# Mutations at the interface of a nanobody with a Sel1 repeat family protein

Target, a Sel1 repeat family protein (possibly a single domain of it): MARFEINNAEHAGMGPQTITSDVFFQMGINHSIGRGVPADMVAAHMWFNLAAAQGNREAIRYRQEISQEMSASEIAEAQRHAREWLYRH

Starting nanobody (VHH): EVQLVESGGGLVKPGGSLRLSCAASGFTGSNRTEAWFRQAPGKEREFVSAIYPFGGTEYADSVKGRFTISRDNAKNSLYLQMNSLRAEDTAVYYCARRRKSDRSDWSDSKYYWGQGTLVTVSS

Predicted starting complex, target first:
Amino acid sequence: MARFEINNAEHAGMGPQTITSDVFFQMGINHSIGRGVPADMVAAHMWFNLAAAQGNREAIRYRQEISQEMSASEIAEAQRHAREWLYRH
Amino acid sequence: EVQLVESGGGLVKPGGSLRLSCAASGFTGSNRTEAWFRQAPGKEREFVSAIYPFGGTEYADSVKGRFTISRDNAKNSLYLQMNSLRAEDTAVYYCARRRKSDRSDWSDSKYYWGQGTLVTVSS
Repeated sequence: MARFEINNAEHAGMGPQTITSDVFFQMGINHSIGRGVPADMVAAHMWFNLAAAQGNREAIRYRQEISQEMSASEIAEAQRHAREWLYRH
Repeated sequence: EVQLVESGGGLVKPGGSLRLSCAASGFTGSNRTEAWFRQAPGKEREFVSAIYPFGGTEYADSVKGRFTISRDNAKNSLYLQMNSLRAEDTAVYYCARRRKSDRSDWSDSKYYWGQGTLVTVSS
């Protein structure tokens, strides 16, 4: 999905989490396929974790799908990165 | 042995169409993330399109609306329909299929790559 602009003010009734979670979701997509960045499933999973924590249900689906392509150690690393991100931000 | 073999490249005039094919062999388990990338002379390889196992698709902005990725699981084949071709679409096109990450290297989430097929868009 191409993203050229988000009308954040128009979504105020749905809360800023929706806008933030969409940004995280797009970062997950880009890393999972290598769009604009090198492909990196650990990074993709991390971003999907963050999007899911913000209520993005698509991120839950995509996380499940890419997990089928990842090792247990990669998934653990992605989860650790997501927790670290949340504590710092 | 895992193999990805592209075909369908060639010389085409601006505005024309081509359909690229990628035959996969030697893979177990059918659905992985699959993608097309391209590399023009003197440039870095860039993303063109991808399809996820569940059927979701992504496109680079420069090709959206002109290119269509598709997959035929029965033939273990990936396709790229390229319409309204432009000179800037000239490149070697590579198909790619997500490697299954093994337990020995958690950072190994790379693609398997084909050898490429040349597309030249020129008058």

The site is mostly helical. One side presents target Gln26, Ile29, Ser32 and Ile33, followed by Arg35, Ala39 and Met41. The other presents target Tyr62, Ile66, Gln68 and the acidic Glu65, Glu69 and Glu74. The nanobody meets this surface with all three CDR loops and part of its framework.

Numbering is sequential along each chain and follows no antibody scheme. All structures and binding outcomes here are computed, not measured. Each mutant is made from and compared with the working design, the best variant up to that point.

## CDR3 and CDR2 around target Ile33 and Glu74

Y111W replaces a CDR3 tyrosine that hydrogen-bonds to the backbone of target Ile33 and rests against target Ile33 and Ala39. The mutant ranks worse than the start, and its binding mode is uncertain. The larger indole probably cannot reproduce the bond made by the tyrosine hydroxyl.

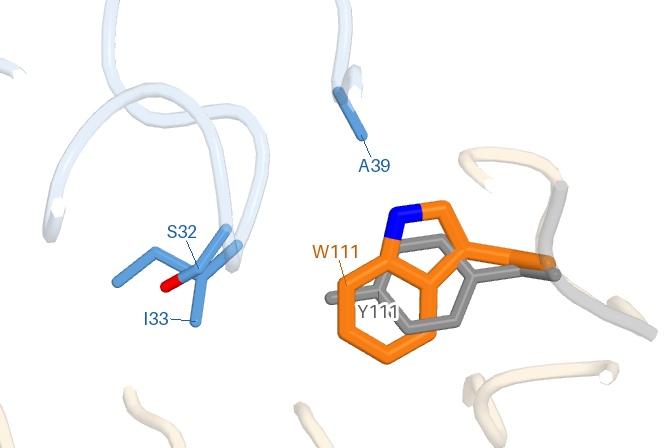
Y111W, with the old side chain in gray, the new one in orange, and target Ser32, Ile33 and Ala39 in blue. The close-ups each come from a single predicted structure, whose polar contacts are dashed; the text follows the consensus of the predictions, so the two can differ.

Y111P puts proline in place of the same tyrosine. This is a poorer predicted binder, with no reliable placement on the target. Proline lacks both the aromatic ring and the hydroxyl, and may also distort the loop.

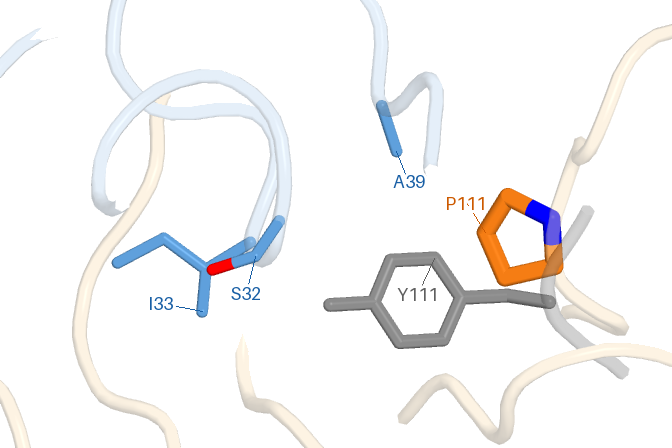
Y111P beside target Ser32, Ile33 and Ala39.

S101Y enlarges a CDR3 serine that touches target Met70 and hydrogen-bonds to target Glu74. The mutant is predicted to bind worse. No dependable complex emerges, but tyrosine may be too long to hold its hydroxyl where serine does.

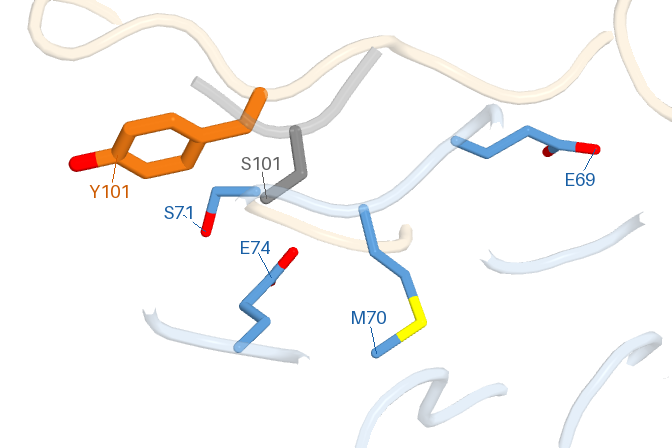
S101Y near target Glu69, Met70, Ser71 and Glu74.

Y111V tests a small, branched side chain at the contact with target Ile33 and Ala39. It ranks worse, and its position on the target is unresolved. Taken together, these replacements suggest that hydrophobicity alone cannot substitute for tyrosine's reach and hydrogen bond.

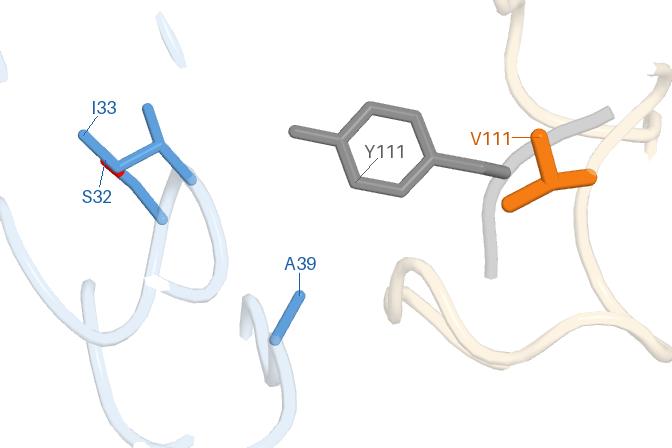
Y111V with target Ser32, Ile33 and Ala39.

Y52P and K100G come together. Binder Tyr52, in CDR2, hydrogen-bonds to target Ser32 and lies against target Ile33 and Tyr62, while Lys100 in CDR3 has no lasting contact. The double mutant is a poorer predicted binder and cannot be placed with confidence. Loss of the tyrosine contacts is a plausible cause, although glycine could also loosen CDR3.

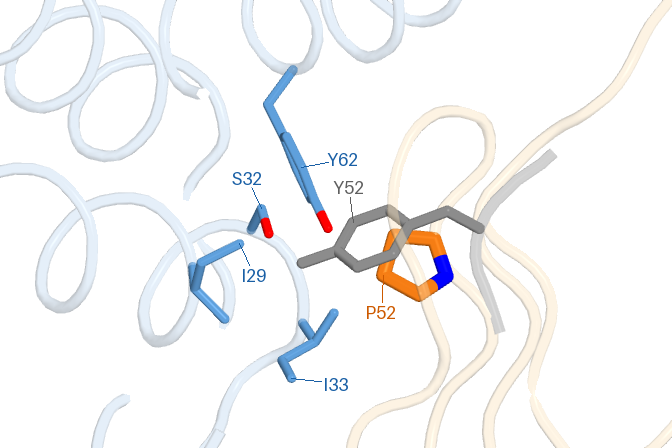
Y52P laid onto the earlier design's pose, with target Ile29, Ser32, Ile33 and Tyr62.

## Binder positions 58 and 98

E58Y, again made on the starting design, replaces a CDR2 glutamate that contacts target Ile29 and Ile33 and forms a salt bridge with target Arg35. The mutant is predicted to bind far better and becomes the working design.

Binder Tyr58 gives up the salt bridge, stays against target Ile29 and hydrogen-bonds to target Gln26. An aromatic ring with a polar tip probably suits this partly hydrophobic helix face better than a carboxylate does. The rest of CDR2 also shifts, which may contribute. Binder Tyr52 gains contact with target Glu65 and Ile66, and binder Pro53 with target Glu65, while binder Ala50 and Tyr52 draw away from target Ile33, and binder Phe54 from target Tyr62.

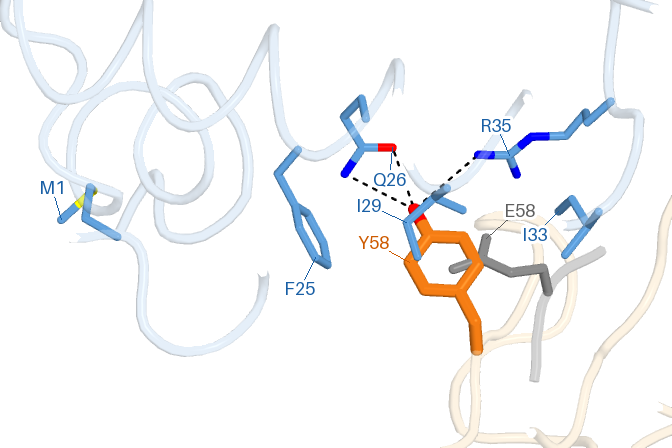
E58Y among target Phe25, Gln26, Ile29, Ile33 and Arg35.

Y58H with R98H alters that tyrosine and a CDR3 arginine, which hydrogen-bonds to the backbone of target Ser32 and lies along target Met41 and Glu69. The pair ranks far worse. Both histidines keep the packing contacts, and binder His98 bonds to target Glu69, but the old bonds to target Gln26 and Ser32 are lost. Binder Tyr111 also switches its bond from the backbone of target Ile33 to that of Ser32. Shorter reach at either position could be responsible.

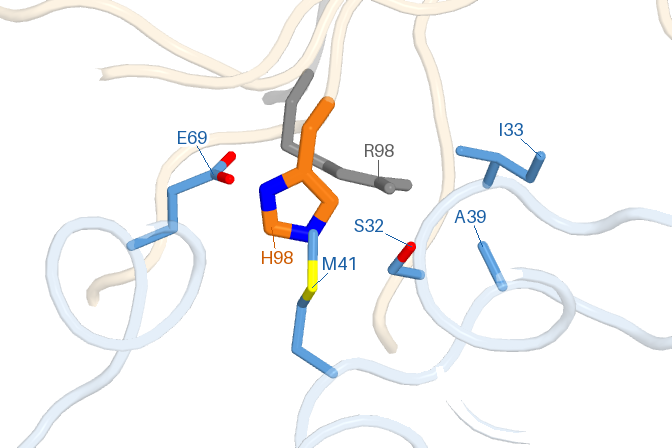
R98H with target Ser32, Ile33, Ala39, Met41 and Glu69.

## CDR1 at target Glu69

R32H changes a CDR1 arginine that lies against target Glu69 and forms a salt bridge with it. The result is a far poorer predicted binder. Binder His32 only grazes the glutamate, and a new salt bridge to it from binder Arg98 does not make up the difference. The position appears to need a long, positively charged side chain.

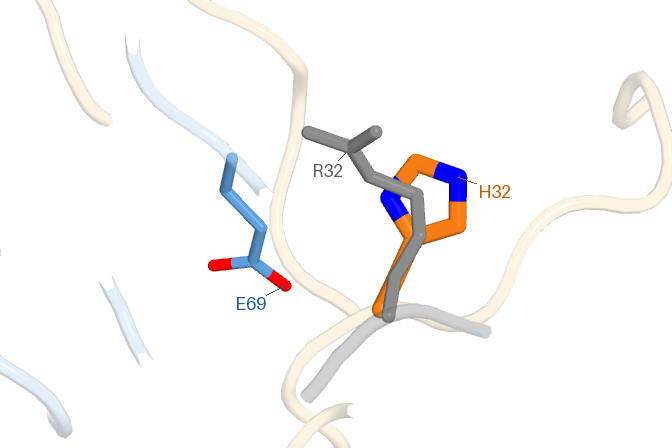
R32H opposite target Glu69.

R32H is next combined with R103T, at a CDR3 arginine that only brushes target Ser73. This mutant is also predicted to bind far worse. Binder His32 again scarcely reaches target Glu69, and binder Thr103 has no stable partner, although binder Ser101 gains a bond to that glutamate's backbone. The missing salt bridge is probably explanation enough.

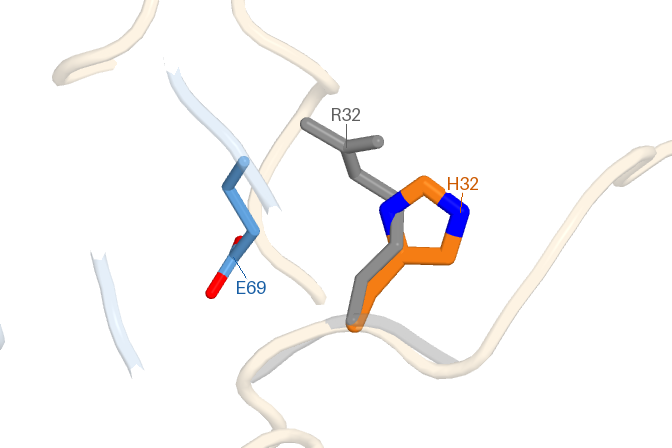
R32H in the double mutant, with target Glu69.

## CDR2 between target Gln26 and Glu65

A50S and Y58G change a CDR2 alanine in marginal contact with target Ile33 and the tyrosine that engages target Gln26 and Ile29. The mutant ranks far worse and has no well-defined binding mode. Removing the whole tyrosine side chain seems the likelier cause, but the two effects are not separated.

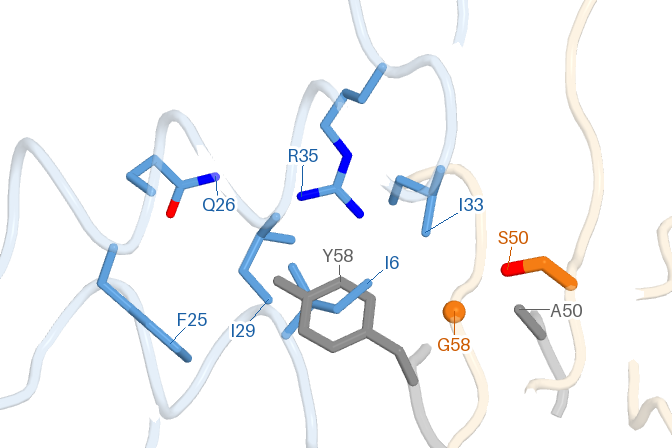
Y58G and A50S with target Phe25, Gln26, Ile29, Ile33 and Arg35.

Y58F with R98T removes the hydroxyl that bonds to target Gln26 and the arginine that reaches target Ser32, Met41 and Glu69. This combination is a far poorer predicted binder. Binder Phe58 still meets target Ile29, Thr98 bonds to target Glu69, and Trp106 picks up target Asp40. As in the double histidine mutant, these positions lose their bonds to target Gln26 and Ser32, suggesting that at least one of them matters.

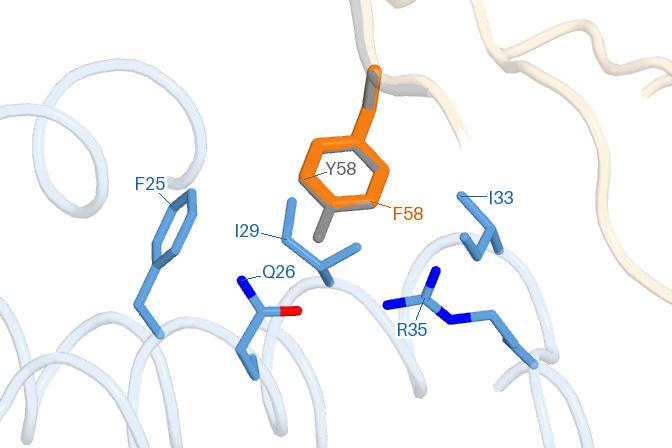
Y58F facing target Phe25, Gln26, Ile29, Ile33 and Arg35.

G55N adds a side chain to a CDR2 glycine whose backbone hydrogen-bonds to target Glu65. The mutant is predicted to bind worse. Binder Asn55 hardly contacts the glutamate, and binder Arg98 loses its bond to target Ser32. Glycine may permit a turn that points the backbone toward the carboxylate.

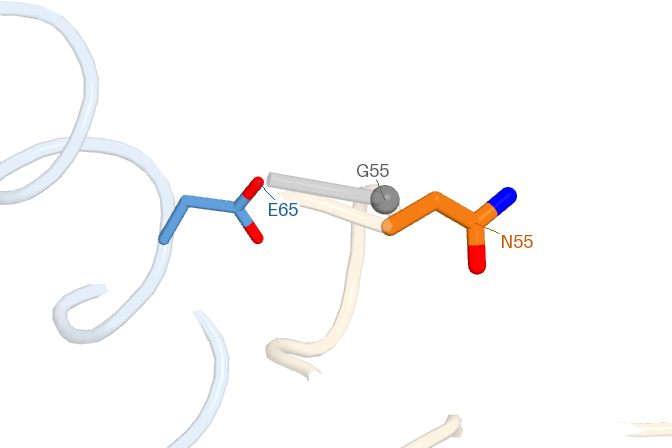
G55N next to target Glu65.

## Contacts around target Ser32

S30R and T33L are both in CDR1, where Ser30 hydrogen-bonds to target Gln68, and Thr33 bonds to target Glu69 through both side chain and backbone. The mutant ranks better, and both mutations join E58Y in the working design.

Binder Arg30 lies along target Gln68 and bonds to its backbone. Binder Leu33 keeps the backbone bond to target Glu69 and trades the side-chain bond for contact with target Ser32. Binder Ala50 and Lys110 also settle against target Ile33 and Ala39, respectively. Closer packing may explain the gain, which cannot be assigned to either mutation alone.

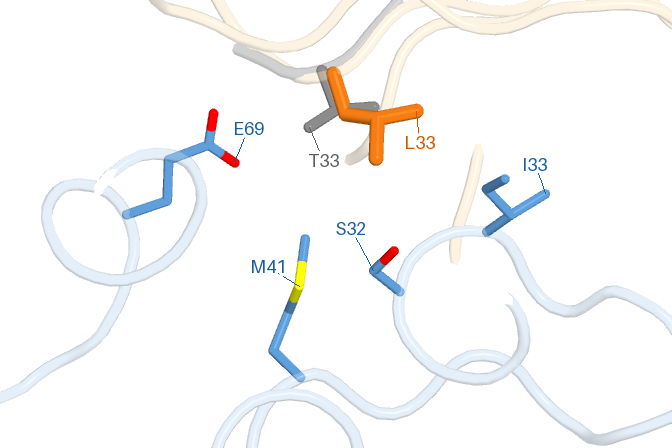
T33L among target Ser32, Ile33, Met41 and Glu69.

Y52P and Y111A remove two binder tyrosines. The first now bonds to target Ser32 and contacts target Tyr62, Glu65 and Ile66, while the second holds target Ile33 by packing and a bond to its backbone. The mutant is predicted to bind far worse, with no trustworthy arrangement of the complex. Losing two aromatic anchors is a likely reason.

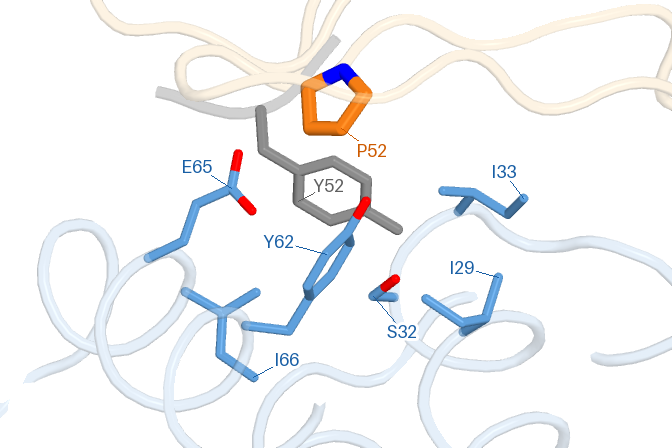
Y52P with target Ile29, Ser32, Ile33, Tyr62, Glu65 and Ile66.

L33H replaces the new CDR1 leucine, which touches target Ser32 and bonds through its backbone to target Glu69. It ranks far worse, and the complex is too uncertain for contacts to be read. A rigid, polar ring may fit poorly in a space that accepts threonine or leucine.

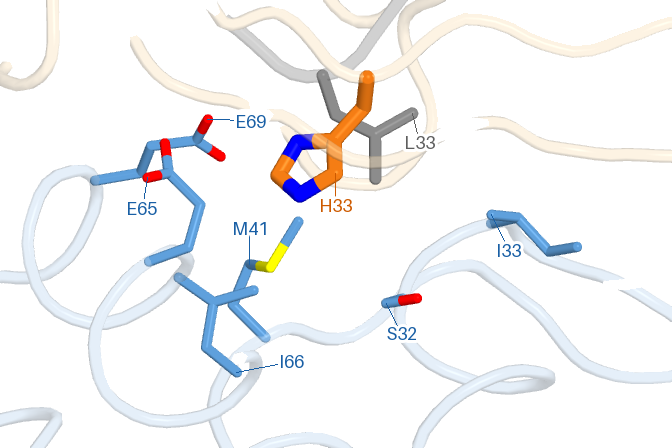
L33H surrounded by target Ser32, Ile33, Met41, Glu65, Ile66 and Glu69.

## The target stretch from Gln64 to Glu77

R103M changes a CDR3 arginine that, in the current working design, forms a salt bridge with target Glu77. The mutant is a far poorer predicted binder. Binder Met103 makes no persistent contact, Ala50 leaves target Ile33, and Arg98 gains contact with target Glu69. Methionine keeps much of arginine's length, so the lost charge is the probable cause.

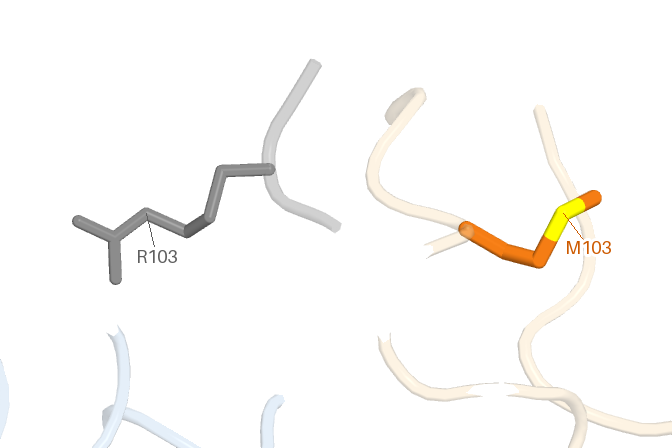
R103M, with the old binder laid onto the new pose and no target residue close enough to draw.

F54L replaces a CDR2 phenylalanine that rests on target Gln64, Glu65 and Gln68 and bonds to that glutamate through its backbone. The mutant is predicted to bind better, and the mutation is kept. Binder Leu54 has the same partners, so the contacts do not explain the gain.

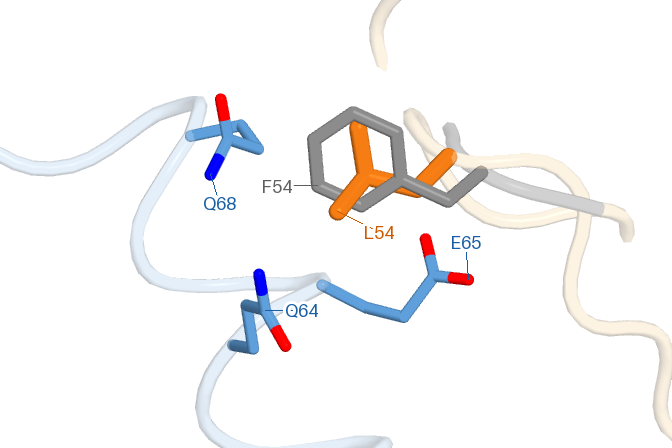
F54L against target Gln64, Glu65 and Gln68.

## The whole interface

The best design carries S30R, T33L, F54L and E58Y. It ranks far better than the start, and its interface is predicted with confidence.

Final nanobody: EVQLVESGGGLVKPGGSLRLSCAASGFTGRNRLEAWFRQAPGKEREFVSAIYPLGGTYYADSVKGRFTISRDNAKNSLYLQMNSLRAEDTAVYYCARRRKSDRSDWSDSKYYWGQGTLVTVSS

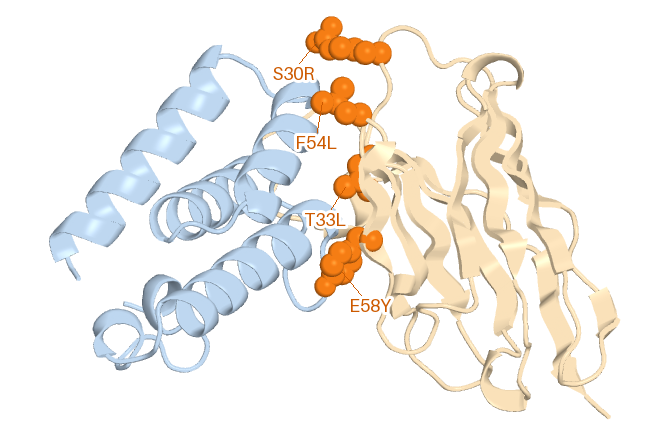
The final complex, with the target in pale blue, the binder in pale orange and the side chains that differ from the start as orange spheres.

Along the target helix from Gln26 to Ile33, the predictions favor tyrosines that both pack and hydrogen-bond. Binder Tyr58 serves target Gln26 and Ile29, and binder Tyr111 serves target Ile33. Binder Tyr52 links target Ser32 to target Tyr62 and Ile66, although it is tested only in double mutants.

Toward the acidic side, they favor long, positive side chains, with binder Arg32 at target Glu69. Arginine is also preferred at binder position 103, though its salt bridge to target Glu77 is not among the final contacts. Target Glu65 is met by the CDR2 backbone, where Leu54 and Gly55 are the preferred residues. Binder Arg30 and Leu33 are favored as a pair, and support for keeping binder Arg98 comes only from double mutants.

The predictions disfavor histidine at binder position 32 or 33, added bulk in the form of G55N or S101Y, every tested replacement of binder Tyr111, and combinations that remove the hydroxyl of binder Tyr58.